# Designing a nanobody against a HicB-like antitoxin

A cysteine sits on a helix in the binding site of this target, a bacterial protein containing a HicB-like antitoxin domain. Beside that helix, the site continues across strands that mix hydrophobic and acidic side chains.

Target sequence: MSKLQYPFNISVLPPEEGGGYLIEFPDLPGCISDGETIDEAIANGKDALFCWIETSKQYGDEVPQPRSINNASCNAQ

Starting nanobody: QVQLQESGGGLVQAGGSLRLSCAVSGIIFTKAQLYWYRQAPGKQRELVAIILPLNYARYADSAKGRFTISRDNTKNTVYLQMDNLKPEDTAVYYCNANKKTSNYWGQGTQVTVSS

The predicted pose of the binder on its target:
């Protein structure tokens, strides 16, 4: 569903872990990426999301649905 | 053309160690997101470890504390150090690289752990 969006988290990585920003998608185990800026992390995260979904479809795995709109992490808890 | 070539597999006794290597060519290695997957006979392919372009690493629960992913940007090679191997680690191990939305796979290397 191209209209569905997966919530994501962005966090800062300390220098000993490579620095920069980590993006991760909690609904999609192992779907993560990084970037030197927040904008790069988001762009790389979108690419990683595309590849994660393609890999899951190729190997017959069910792609998890995003959480409901009421559970969107970027606006509320 | 993009090529990923795994090596370092083989037969090892339980409790032993192996280091897998994956030589990568045809992409900018330092910007690649790199993975190790494995697939045992009759099972789904599963993620083992990820190393991100800025060197952050993440592991599946089955690999934590025993396996270490690393990369050498001067050799365009990603490694999986596997310690304290168990028979349930027996599988074909695959190297995988993402660049943008392109997804590349190696041919796999067999790891067999005898009890």
């Amino acid at each position: 569903m191209s209209k569905l969006q997966y919530p994501f988290n962005i966090s800062v990585l300390p220098p000993e872990e490579g620095g920069g920003y980590l993006i991760e998608f909690p609904d999609l185990p192992g779907c993560i990426s990084d970037g030197e800026t927040i904008d790069e992390a988001i762009a790389n995260g979108k690419d990683a999301l595309f590849c994660w979904i393609e890999t899951s479809k190729q190997y017959g795995d069910e792609v998890p649905q995003p959480r409901s709109i009421n559970n969107a992490s970027c606006n509320a808890q | 053309q993009v090529q990923l070539q795994e090596s370092g597999g083989g037969l090892v006794q339980a409790g032993g160690s192996l280091r897998l290597s994956c030589a990568v060519s045809g992409i900018i290695f330092t910007k690649a997101q790199l993975y190790w997957y494995r697939q045992a006979p009759g099972k789904q392919r599963e993620l083992v470890a990820i190393i991100l372009p800025l060197n952050y690493a993440r592991y599946a629960d089955s690999a934590k504390g025993r396996f270490t992913i690393s990369r050498d940007n001067t050799k365009n090679t990603v490694y999986l150090q596997m310690d304290n191997l168990k028979p349930e680690d027996t599988a074909v191990y695959y190297c995988n690289a993402n660049k943008k939305t392109s997804n590349y796979w190696g041919q796999g290397t067999q790891v067999t752990v005898s009890s």

Residues are numbered sequentially along each chain, not by an antibody scheme. Every structure here is computed, as is every verdict on whether a substitution strengthens, weakens or maintains binding.

At the start, the binder's CDR2 lies across the target's strands around I32, S33 and D34, with Q33 of CDR1 alongside. CDR3 meets the target helix at D47, F50, C51 and T55, while framework residues reach target Y59 and D61. Each round modifies the running best, initially this starting nanobody.

## Round 1: L54Y and K100Y

Together, L54Y in CDR2 and K100Y in CDR3 give a predicted loss. Binder Y54 keeps the leucine's contacts with target D34, G35 and E36 and adds a hydrogen bond to E40. Binder Y100 hydrogen-bonds through backbone with target D47, which the lysine only grazes. Elsewhere, binder N103 gains contact with target C51, but binder Y56 leaves target I32. That lost packing may outweigh the additions, though neither substitution can be blamed alone.

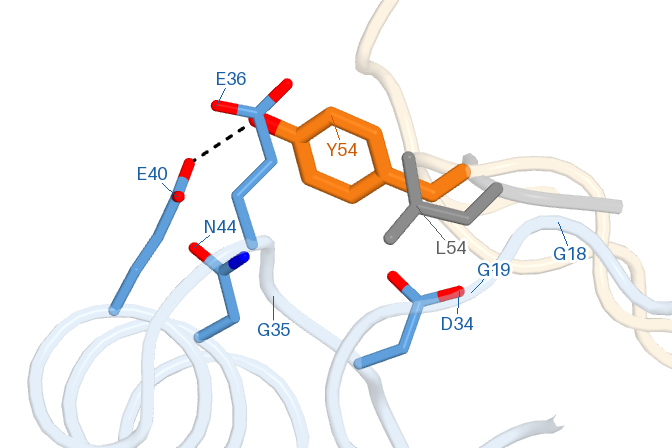
L54Y near target D34, G35, E36 and E40, with the old side chain in gray, the new one in orange and target residues in blue. The close-ups each come from a single predicted structure, whose polar contacts are dashed; the description keeps to bonds found in a majority of the models.

## Round 2: P53A and R58E

The CDR2 pair P53A and R58E is predicted to lose ground. Binder position 53 hardly reaches target D34 as either residue. At position 58, glutamate still rests against target I32, but the arginine's salt bridge to target E24 gives way to neighbouring negative charges. Repulsion is a plausible cause, although removing the proline could also matter.

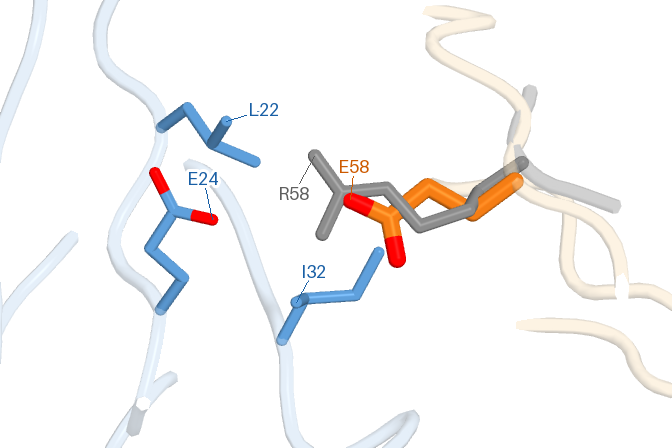
R58E beside target L22, E24 and I32.

## Round 3: N98Y and T101V

A predicted loss follows N98Y and T101V in CDR3. Binder Y98 keeps contact with target C51 and extends to A48. Binder V101, with a methyl in place of threonine's hydroxyl, stays against target F50 but loses D47. The cost could lie in the ring's bulk or in reduced polarity beside an acid.

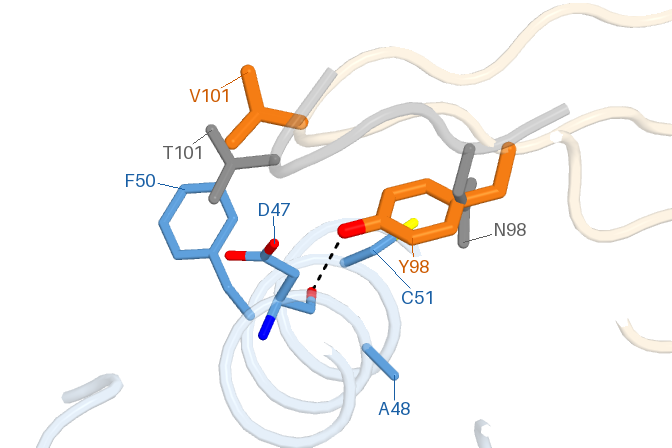
N98Y and T101V against target D47, A48, F50 and C51.

## Round 4: K100G

K100G in CDR3 leaves predicted binding about level. Lysine and glycine both merely brush target D47 and C51, so the long side chain appears to contribute little in this design. The substitution is not kept.

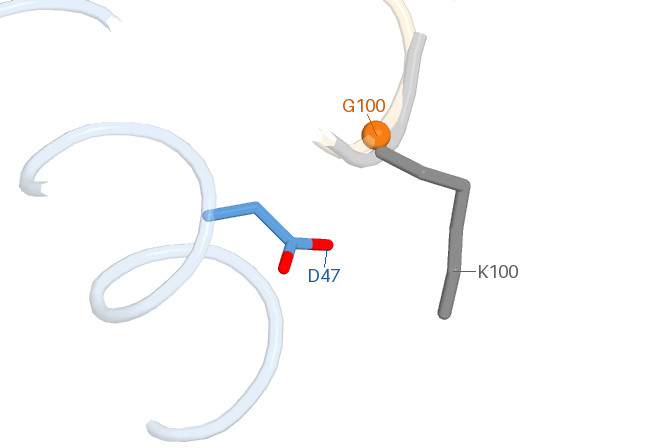
K100G near target D47.

## Round 5: N55R

With N55R in CDR2, the prediction is essentially unchanged. Target E17 and D34 might seem natural partners for arginine, but it engages them no more than asparagine does. The starting nanobody remains the running best.

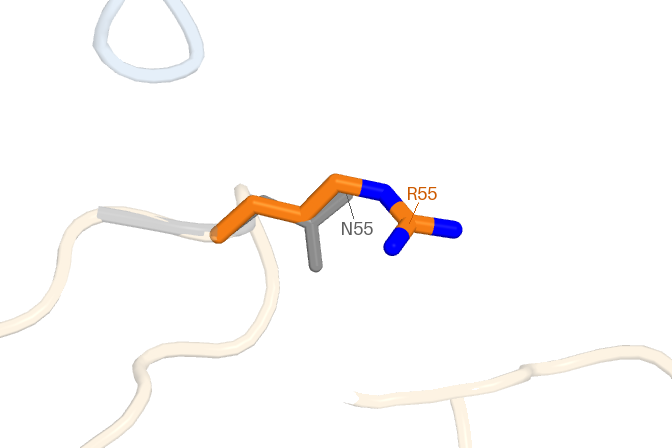
N55R, with no target residue near enough to be drawn.

## Round 6: N103R

N103R in CDR3 brings a large predicted loss. Arginine preserves the asparagine's hydrogen bond to target T55 and adds packing against C51, so the contacts do not explain the result. Its charge or size may be hard to accommodate against this helix.

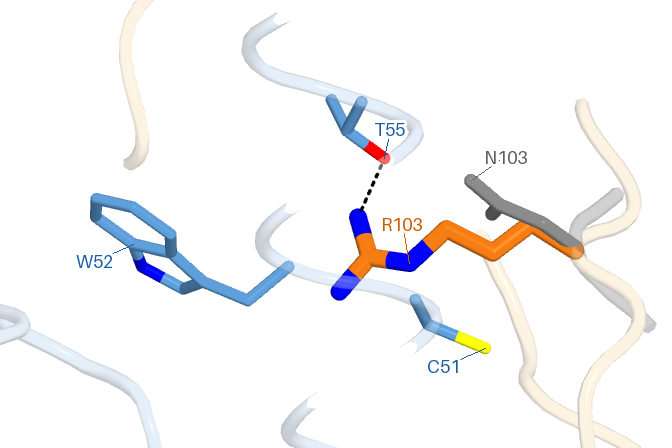
N103R beside target C51, W52 and T55.

## Round 7: N98G and S102P

Combining N98G and S102P in CDR3 produces a large predicted loss. Glycine gives up binder N98's packing against target C51, and proline loses the serine's faint contact with the same cysteine. The unchanged binder T101 also comes away from target D47 and F50. Because glycine loosens a backbone and proline restricts it, either could be reshaping the loop.

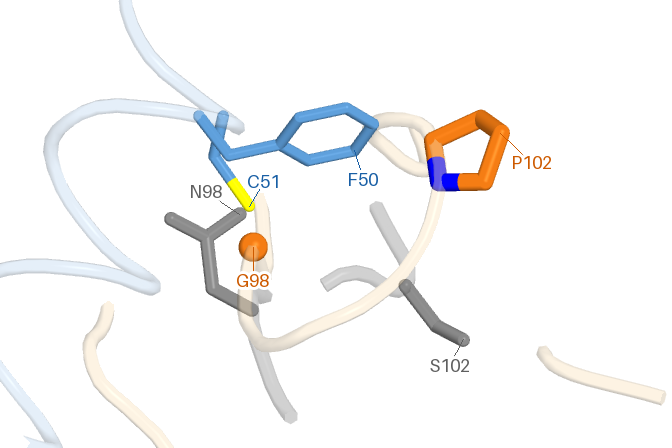
N98G and S102P near target F50 and C51.

## Round 8: N103Q

N103Q in CDR3 yields a predicted gain and enters the running best. Glutamine, one methylene longer than asparagine, keeps the hydrogen bond to target T55 while reaching C51. Arginine makes these contacts too, which suggests that the extra reach pays off when the side chain stays neutral and moderate in size.

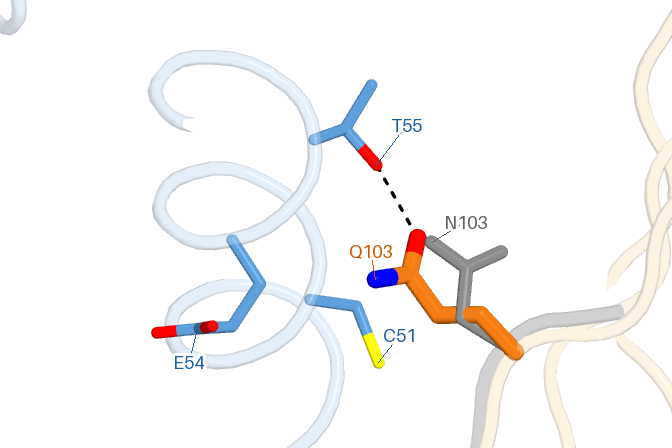
N103Q beside target C51, E54 and T55.

## Round 9: L52W and S102D

For L52W in CDR2 with S102D in CDR3, the predicted loss is large. Binder L52 ordinarily nestles against target I32, S33 and D34, whereas binder S102 only skims target C51. The variant cannot be placed reliably on the target, so its contacts are unknown. Tryptophan may crowd the strand, or aspartate may be unwelcome near an acidic surface.

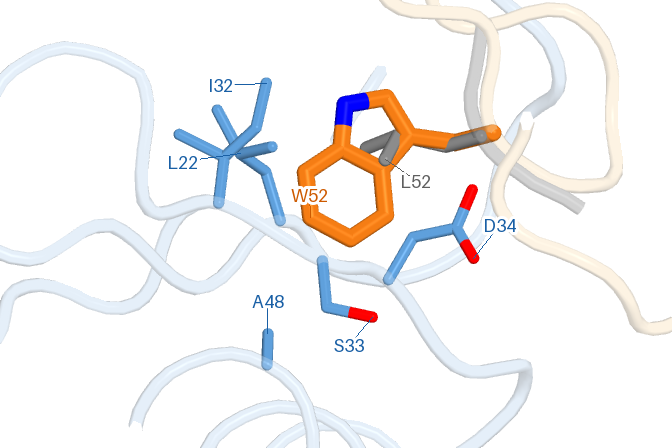
L52W laid onto the earlier design's pose, among target L22, I32, S33, D34 and A48.

## Round 10: S102V

S102V in CDR3 makes no appreciable difference to predicted binding and is not carried forward. Like serine, valine scarcely meets target C51, so its added hydrophobic surface probably has little to cover.

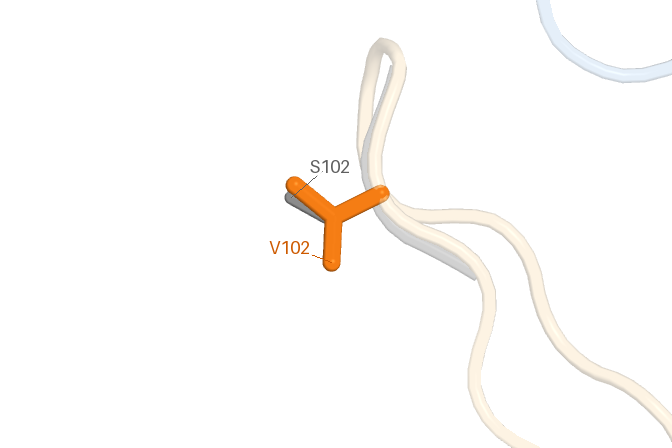
S102V, with no target residue close enough to appear.

## Round 11: Q33K

Q33K in CDR1 comes out as a predicted loss. The binder's glutamine hydrogen-bonds to target S33 and the backbone of I32, while lysine retains only the packing against S33. A salt bridge from binder K100 to target D47, present in the model of the current running best, also disappears. Binder Q103 gains a hydrogen bond to the target's C51 backbone, apparently too little to compensate.

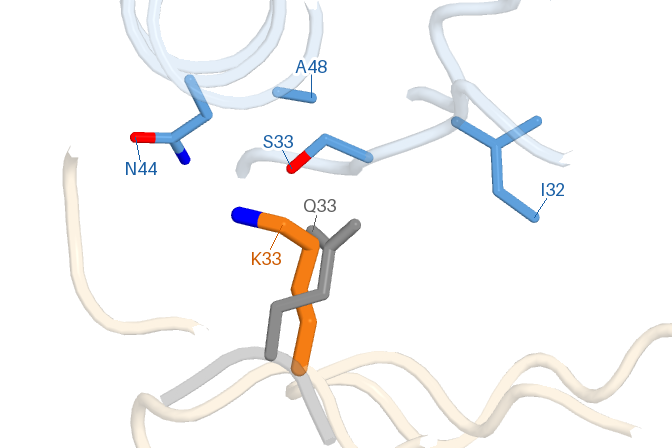
Q33K among target I32, S33, N44 and A48.

## Round 12: Q33T and T101V

Pairing Q33T in CDR1 with T101V in CDR3 leads to a large predicted loss. The shorter binder T33 loses the glutamine's hydrogen bonds and hardly reaches target S33, while binder V101 this time keeps both target D47 and F50.

Binder Q103 again bonds to the target's C51 backbone, but binder R45 loses its hydrogen bond to target Y59, and binder K100 its salt bridge to target D47. The contacts suggest insufficient reach at position 33, without clearing the valine.

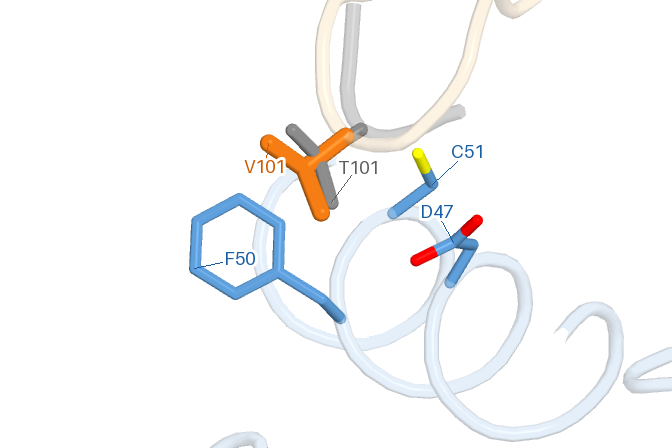
T101V against target D47, F50 and C51.

## Round 13: N55G and K100G

N55G in CDR2 and K100G in CDR3 deliver a predicted gain, and both join Q103 in the running best. Neither glycine makes much contact, and the lysine's salt bridge to target D47 is forfeited. However, binder Y56 gains a backbone-to-backbone hydrogen bond with target E17, and binder Q44 recovers the bond to target D61 seen in the starting model.

Glycine at 55 may let the neighbouring backbone settle closer to the target. K100G alone is neutral in round 4, but that design lacks Q103, so the credit stays with the pair.

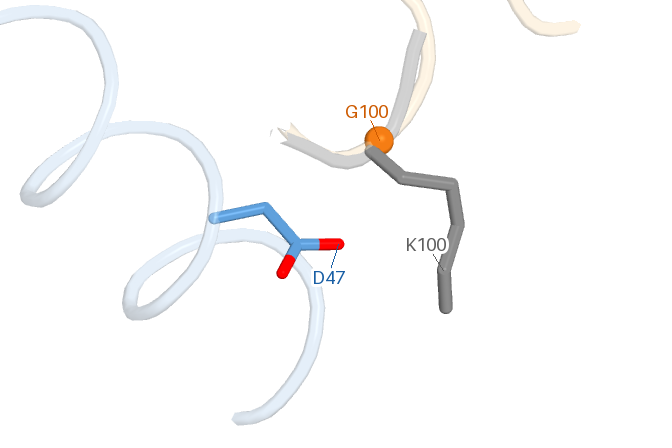
K100G beside target D47.

## Round 14: L52S

A large predicted loss accompanies L52S in CDR2. No dependable model of the complex emerges, so the serine's contacts cannot be read. As a lone substitution, it does isolate the importance of binder L52. A small polar side chain probably cannot replace leucine's hydrophobic cover over target I32, S33 and D34.

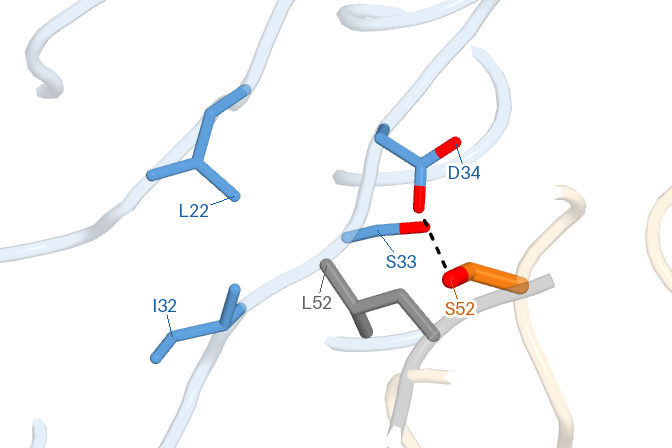
L52S with target L22, I32, S33 and D34.

## Round 15: L52Y and Y56V

L52Y and Y56V, both in CDR2, incur a large predicted loss. The binder's placement is again too uncertain to describe new contacts. In the running best, binder L52 and Y56 share target I32, and the tyrosine also spans target L13, E17 and L22. A ring at 52 may be too bulky, valine at 56 too short, or both.

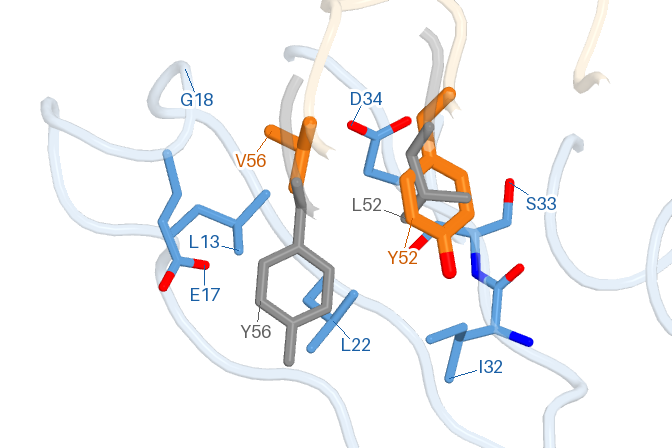
L52Y and Y56V among target L13, E17, L22, I32, S33 and D34.

## Round 16: Q33R and N98Q

Q33R in CDR1 with N98Q in CDR3 gives a predicted gain, and both are kept. Binder R33 loses the glutamine's hydrogen bonds, as lysine does, but lies against target A48 as well as S33. Binder Q98 maintains the asparagine's contact with target C51. Arginine's reach from strand to helix may repay the lost bonds, though its contribution cannot be separated from that of Q98.

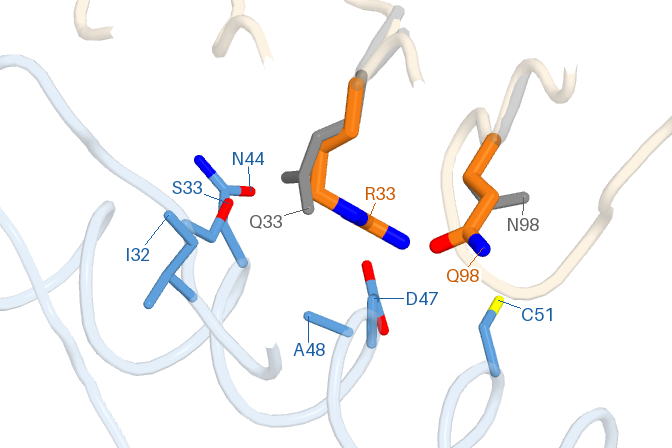
Q33R and N98Q among target I32, S33, N44, D47, A48 and C51.

## The final design

The best design overall carries Q33R, N55G, N98Q, K100G and N103Q. It shows a large predicted gain over the start, and its interface is modelled with confidence.

Final sequence: QVQLQESGGGLVQAGGSLRLSCAVSGIIFTKARLYWYRQAPGKQRELVAIILPLGYARYADSAKGRFTISRDNTKNTVYLQMDNLKPEDTAVYYCNAQKGTSQYWGQGTQVTVSS

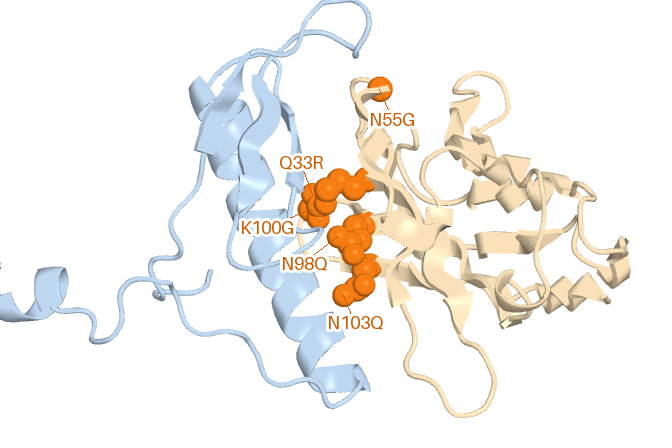
The whole final complex, with the target in pale blue, the binder in pale orange and side chains that differ from the start as orange spheres.

## What this target wants from a binder

On the strands, the predictions favor hydrophobic cover around target I32 from binder I50, L52 and Y56, with binder L54 along target D34 to E36 and a positive R58 facing target E24. Leucine appears to suit position 52, since serine fares badly there, as do both pairs that introduce an aromatic ring.

On the helix, they favor neutral amides at binder 98 and 103. In the final model, Q98 rests on target C51, and Q103 hydrogen-bonds to that cysteine's backbone and to target T55. Binder T101 covers target D47 and F50, while framework Q44 and R45 bond to target D61 and Y59, respectively. Between strand and helix, binder 33 seems to need either glutamine's hydrogen bonds or arginine's reach, the latter tested only with Q98. Glycines at 55 and 100 are favored as a pair.

The predictions argue against arginine at binder 103, lysine at 33 and serine at 52. Less directly, paired substitutions caution against an acid facing target E24, a short side chain at binder 33 or 56, valine at 101, and glycine at 98 combined with proline at 102.